The target is a DUF503 domain-containing protein from Thermotogae.

Target sequence, possibly a single domain of the protein: MRFGRLTITAKLHMISSLKMKRSLLKHVLSRLRKDYNISIIESGLHDSKDWTELTVSIVALASGQIDSIFESIERDVSTINGLEVVSGEKETW

Starting nanobody, numbered sequentially along the chain: QVQLVESGGGLVQAGGSLRLSCAASGSIDNIAIMGWYRQAPGKERELVAAILLRGRSTYYADSVKGRFTISRDNAKNTVYLQMNSLKPEDTAVYYCAALLRGSSDDYWGQGTQVTVSS

This is the structural model for those sequences.
């Protein structure tokens, strides 16, 4: 049994208000929760119109499963209009 | 709270270089991102470069890629912006900013003028 944490830091483009940011993130988080068996929140930078920090946690039988899921999540986030992934930090234990 | 002190601005001819410094002090443990913004007269403030303090990933605006380099000295809690091959279009007030992971407010320096003459 292994645990994983992925922290994504992303630059937001064309976000002019926190209301707009909240709407985008609601869609992103809802989609990721639907597509993956994960827990995910915005974990920091809540009041920034330029940035967001998202943190994912997961449990799996093996670290290879965690690695594969995190790679898929990073790819999915990278395809979202208005969102540019700058960092994806991973930890497993 | 965080205090930010910028230095290194000035007047330079096109093609020249400047190095900006931003020293952070105070309650700095929760800083997630430090970066440089600039604002030219009549324009909106724009992000120029940023460094993530965990993992040290960097971000650059397209207009400065290959010319500007952001770096960090952990021992001095200081972030630098090396600006090479300066153009008149780089003329602006440059602001250092610190974004805290759990705070509702960003912290800003008072700004330093960079003027690039042709």
């Amino acid at each position: 049994m292994r645990f994983g944490r992925l922290t994504i830091t992303a630059k937001l483009h064309m976000i002019s208000s926190l209301k707009m940011k909240r709407s985008l993130l609601k869609h992103v988080l809802s989609r990721l929760r639907k597509d993956y068996n994960i827990s995910i929140i915005e974990s920091g930078l809540h009041d920034s119109k330029d940035w967001t920090e998202l943190t994912v946690s997961i449990v799996a039988l093996a670290s290879g499963q965690i690695d594969s899921i995190f790679e898929s999540i990073e790819r999915d986030v990278s395809t979202i209009n208005g969102l540019e992934v700058v960092s994806g930090e991973k930890e497993t234990w | 709270q965080v205090q930010l002190v910028e230095s290194g601005g000035g007047l330079v001819q096109a093609g020249g270089s400047l190095r900006l410094s931003c020293a952070a002090s105070g309650s700095i443990d929760n800083i997630a991102i430090m970066g440089w913004y600039r604002q030219a007269p009549g324009k909106e403030r724009e992000l120029v470069a940023a460094i993530l303090l965990r993992g040290r990933s960097t971000y650059y605006a397209d207009s400065v890629k290959g010319r500007f380099t952001i770096s960090r000295d952990n021992a001095k809690n200081t972030v630098y912006l090396q600006m090479n091959s300066l153009k008149p279009e780089d003329t602006a007030v440059y602001y250092c900013a610190a974004l805290l992971r759990g705070s509702s407010d960003d912290y800003w320096g008072q700004g330093t003028q960079v003027t690039v003459s042709s």

All structures and effects on binding here are a prediction model's presumably sensible guesses, not measurements.

## Round 1: CDR2 and CDR3

The binder's Y59 rests against target K11, W51, E84 and V86. Its R101 makes a backbone hydrogen bond with target L45 and a salt bridge with E53. What does Y59K + R101W do?

Prediction: The pair is expected to hurt badly, leaving no reliable binding pose. Losing a broad aromatic contact or a charge pair could each be responsible.

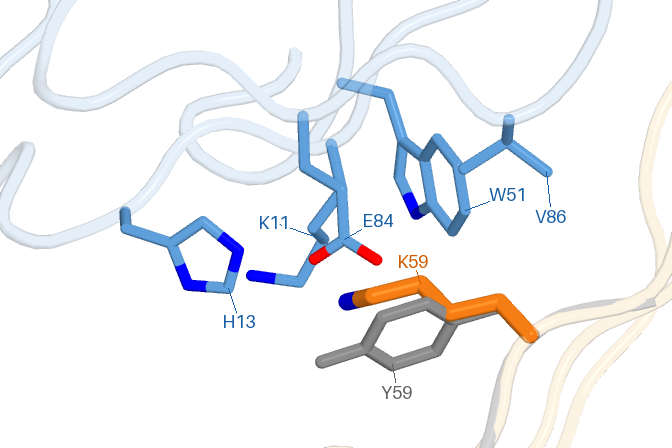
Y59K, laid onto the earlier pose near target K11, W51, E84 and V86, with the old side chain gray, the new one orange and target residues blue. Here and below, any dashes link polar atoms that lie close in one sampled model; a bond that most other predictions lack is treated as absent in the text.

## Round 2: Position 103

In the binder's CDR3, S103 has no steady contact with the target. Does S103T matter?

Prediction: It comes out about level, so the baseline stays. Threonine finds no lasting partner either.

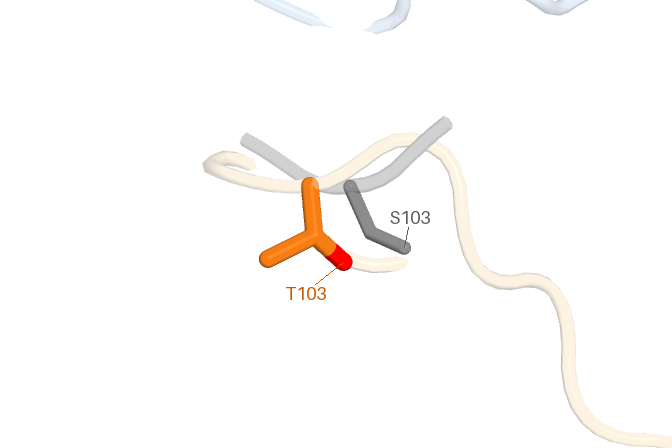
S103T, with no target residue close enough to draw.

## Round 3: Position 99

L99, in CDR3, lies against the target's L45 and W51. How does the larger ring of L99F fare?

Prediction: It falls far behind, and the binder cannot be placed with confidence. Phenylalanine may be too bulky for this space.

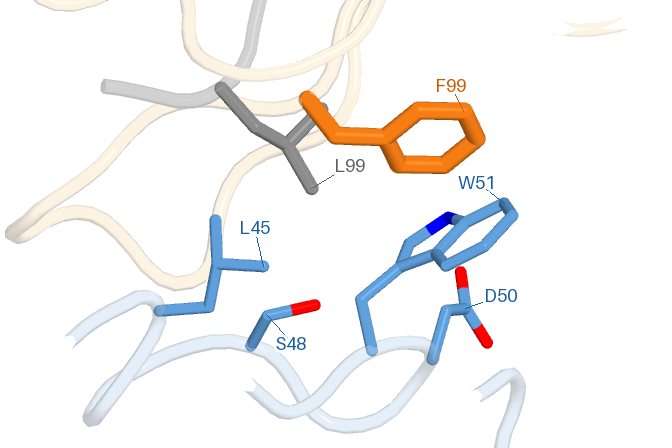
L99F beside target L45, S48, D50 and W51.

## Round 4: Position 104

CDR3's S104 sits against target D47. What happens when S104G removes the side chain?

Prediction: The swap is expected to help and enters the baseline. G104 hydrogen-bonds to D47 through its backbone, and binder A32 gains contact with target L45. Glycine probably lets the loop settle closer.

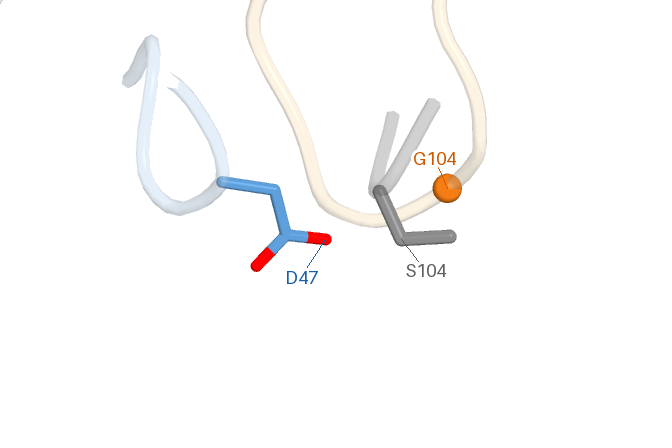
S104G next to target D47.

## Round 5: Position 33

In CDR1, I33 touches target L45 and W51. What comes of trimming it with I33V?

Prediction: Valine comes out behind. It keeps both partners, so the contacts don't explain the loss, though one less carbon may mean a looser fit.

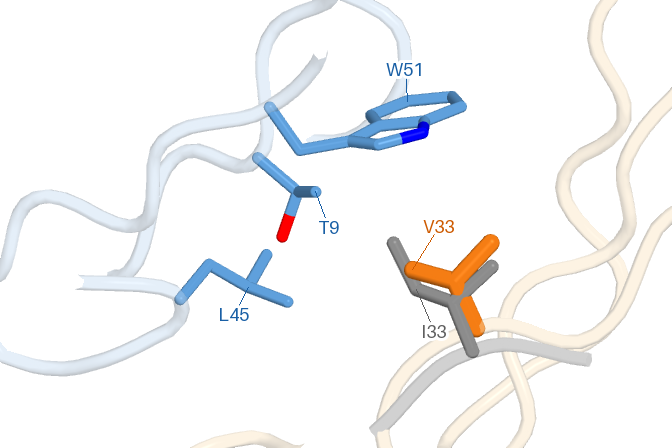
I33V with target T9, L45 and W51.

## Round 6: Position 104 again

The binder's G104 has a backbone hydrogen bond to target D47. How does G104V compare?

Prediction: It is expected to hurt a great deal. Valine only grazes D47, and binder A32 and I33 both lose target L45. A branched side chain likely disturbs the loop's fit, with effects reaching CDR1.

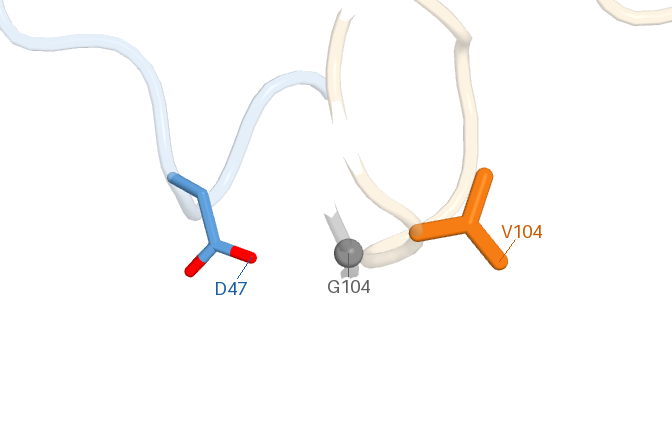
G104V next to target D47.

## Round 7: Position 50

A50, in the binder's CDR2, nestles against target W51. What does A50Y make of that contact?

Prediction: The variant lands far behind, without a trustworthy pose. Alanine already reaches the tryptophan, so there is probably no room for tyrosine.

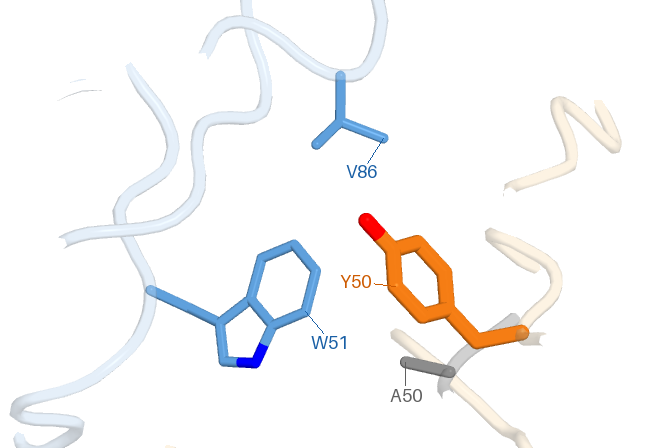
A50Y near target W51 and V86.

## Round 8: Positions 52, 54 and 99

Binder L52 contacts target T9, W51 and V86, binder R54 forms salt bridges with target E53 and E89, and binder L99 touches target W51. What about L52N + R54K + L99I?

Prediction: Together they are expected to hurt severely, and no convincing pose emerges. Polar asparagine on a largely nonpolar patch is one suspect, but no swap is isolated.

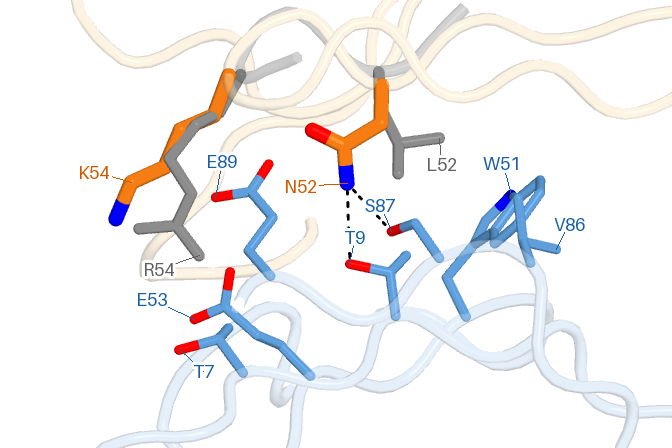
L52N and R54K among target T9, W51, E53, V86 and E89.

## Round 9: Positions 55 and 57

In CDR2, G55 just brushes target E89, while S57 leans on target V86. Where does G55S + S57A land?

Prediction: It comes out ahead, and both swaps are kept. S55 hydrogen-bonds to target S87 and rests against E89, while A57 holds on to V86. Binder R101 also gains a hydrogen bond to the backbone of target S43. The added hydroxyl and a nonpolar partner for V86 may both contribute.

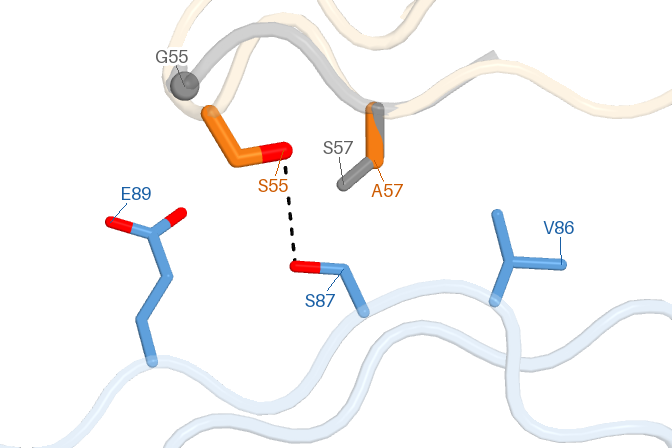
G55S and S57A alongside target V86, S87 and E89.

## Round 10: Position 102

CDR3's G102 makes no lasting contact with the target. What does G102E change?

Prediction: This swap is expected to help and joins the baseline. E102 forms backbone-to-backbone hydrogen bonds with target L45 and H46, and binder S103 does likewise with H46 and D47. Binder L99 gains contact with target W51, while R101 loses its bond to target S43. Since the new bonds use the main chain, the benefit probably comes from loop shape more than charge.

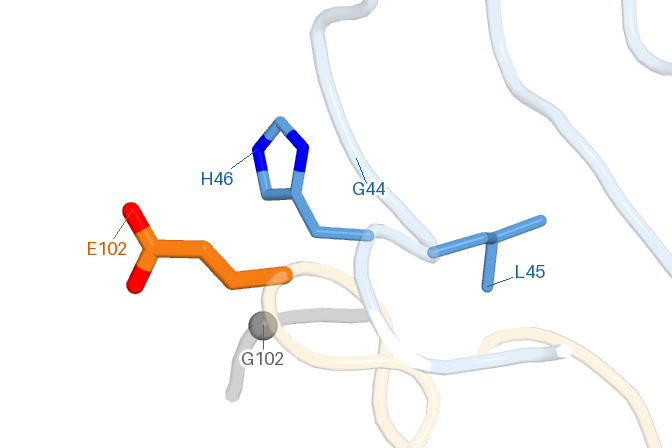
G102E beside target G44, L45 and H46.

## Round 11: Positions 32 and 105

A32, in CDR1, now only skims target L45. CDR3's D105 sits near target D47, a like charge. What is the effect of A32K + D105L?

Prediction: The pair roughly ties with the baseline and is not kept. K32 hydrogen-bonds to target T9, touches L45 and forms a salt bridge with E53. L105 removes the like charge but finds no steady partner. Binder S55 loses its bond to target S87, which may offset the gains.

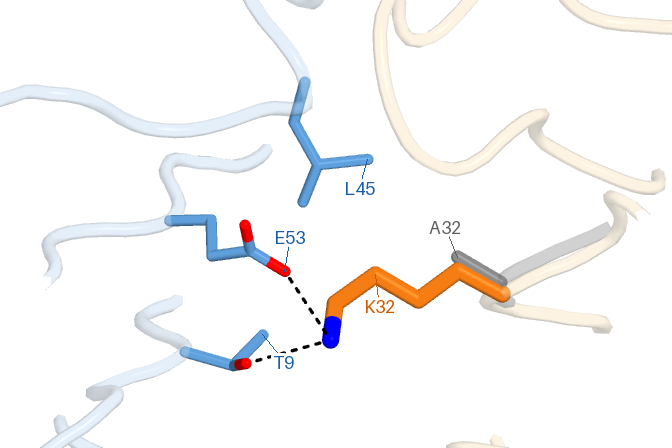
A32K with target T9, L45 and E53.

## Round 12: Position 54

By now, CDR2's R54 makes only glancing contact with target E89. Does R54S shift anything?

Prediction: Little change is expected, and the baseline stands. Serine hydrogen-bonds to E89, apparently a fair trade for a loosely engaged arginine.

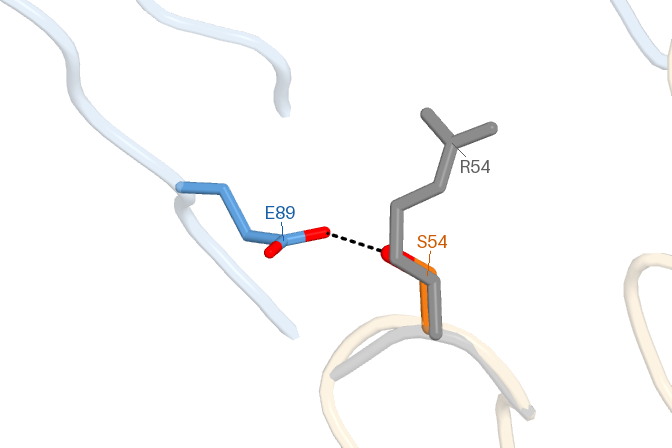
R54S next to target E89.

## Round 13: Position 32

Binder A32 still hardly reaches target L45. How does A32K do alone?

Prediction: It comes out about even and is left out. Lysine again engages target T9, L45 and E53, and binder S55 again loses its bond to target S87. That trade therefore seems to belong to A32K, with D105L adding little.

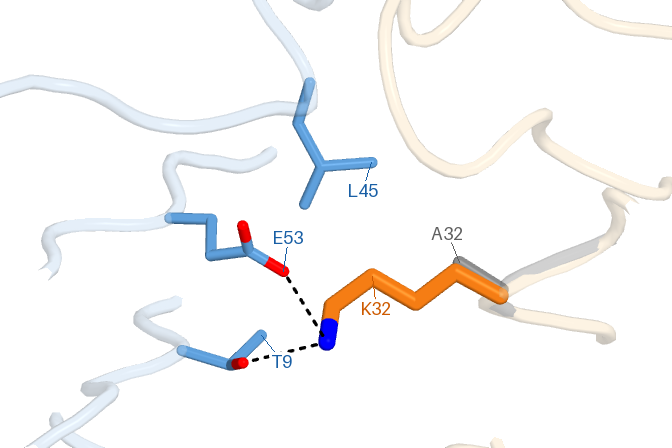
A32K alone, with target T9, L45 and E53.

## Round 14: Position 103 again

The backbone of binder S103 now bonds with target H46 and D47. What does S103Y bring?

Prediction: Tyrosine is expected to hurt. It lies against H46, but the backbone bonds at 103 disappear, as does the one from binder E102 to target L45. Binder Y59 and L99 also lose target H13 and W51, respectively. The ring probably displaces the loop, and regained contacts from binder A32 to target L45 and G104 to D47 don't compensate.

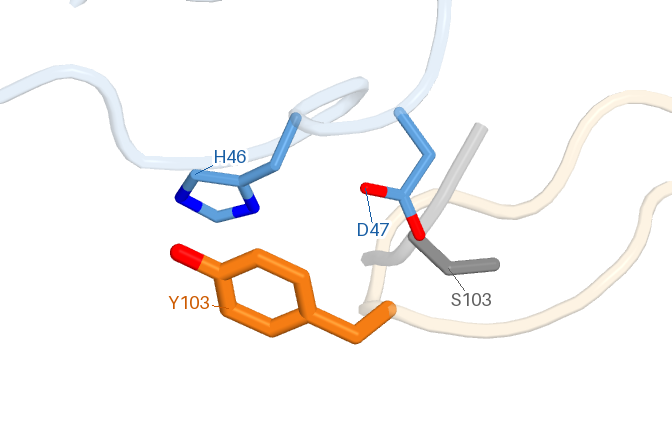
S103Y beside target H46 and D47.

## Round 15: Positions 52, 54 and 99 again

Binder L52 touches target T9, W51 and V86, binder R54 grazes target E89, and binder L99 meets target W51. How does L52V + R54S + L99V turn out?

Prediction: The trio comes out ahead and becomes the baseline. V52 contacts target T9 and S87, S54 hydrogen-bonds to E89, and V99 only brushes L45 and W51. Binder I33 loses target L45. R54S alone was neutral, so the gain likely involves one or both valines, perhaps by easing crowding. The contacts alone don't explain it.

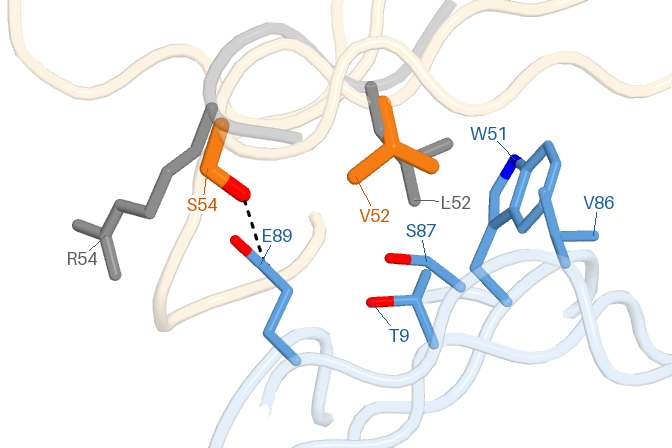
L52V and R54S among target T9, W51, V86, S87 and E89.

## Round 16: Back to position 104

Binder G104 now lightly touches target L45, H46, D47 and S48. What happens when G104R puts a positive charge near D47?

Prediction: Arginine finishes behind. It rests against D47, and binder R101 gains a salt bridge with target E53. However, binder E102 loses its backbone bonds to target L45 and H46, and S103 loses its bond to H46. As with valine, a side chain here seems to spoil the loop's fit.

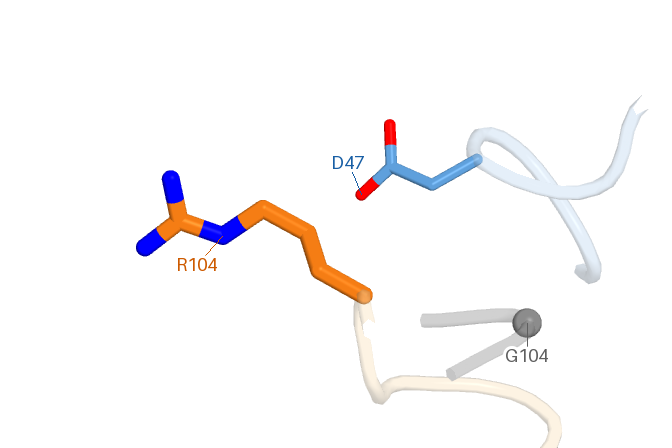
G104R near target D47, with the old binder laid onto the new pose.

## Round 17: Position 58

T58, in CDR2, has only marginal contact with target V86. Does T58N make a difference?

Prediction: No real change is expected, so threonine stays. Asparagine is just as peripheral to V86.

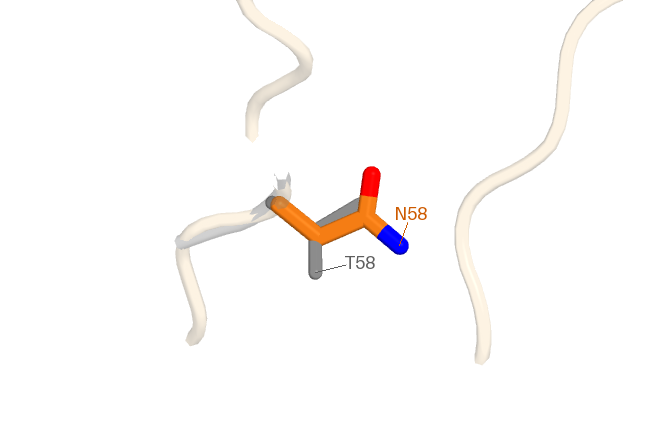
T58N, with no target residue close enough to draw.

## What the target wants

The best design is the round 15 baseline, carrying L52V + R54S + G55S + S57A + L99V + G102E + S104G. It comes out far ahead of the start in the prediction, with a confidently modelled interface.

Its sequence is: QVQLVESGGGLVQAGGSLRLSCAASGSIDNIAIMGWYRQAPGKERELVAAIVLSSRATYYADSVKGRFTISRDNAKNTVYLQMNSLKPEDTAVYYCAAVLRESGDDYWGQGTQVTVSS

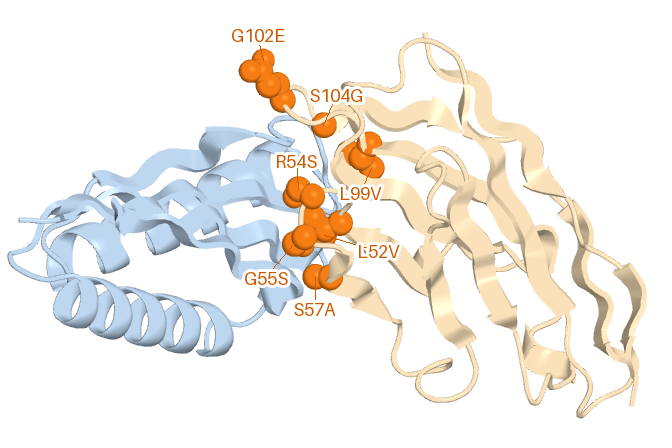
The final complex, with the target pale blue, the binder pale orange and side chains that differ from the start as orange spheres.

The predictions favor a close, nonpolar fit around target W51, supplied by binder I33, L47, A50 and Y59. Isoleucine beats valine at 33, and alanine beats tyrosine at 50. Y59 also spans target K11, H13, E84 and V86, while the binder's framework Y37 hydrogen-bonds to target D50. Valines at binder positions 52 and 99 are favored as part of a combination.

Along target V86, S87 and E89, the favored CDR2 side chains are small: alanine at 57 for V86, and serines at 55 and 54 for hydrogen bonds to S87 and E89. Arginine does about as well at 54.

At target L45, H46 and D47, the predictions favor backbone pairing with binder residues 101 to 103, supported by glutamate at 102, a small residue at 103 and glycine at 104. They disfavor aromatic rings at binder positions 50, 99 and 103, and valine or arginine at 104. An extra salt bridge to target E53 brings no predicted gain in the variants that lose hydrogen bonds elsewhere.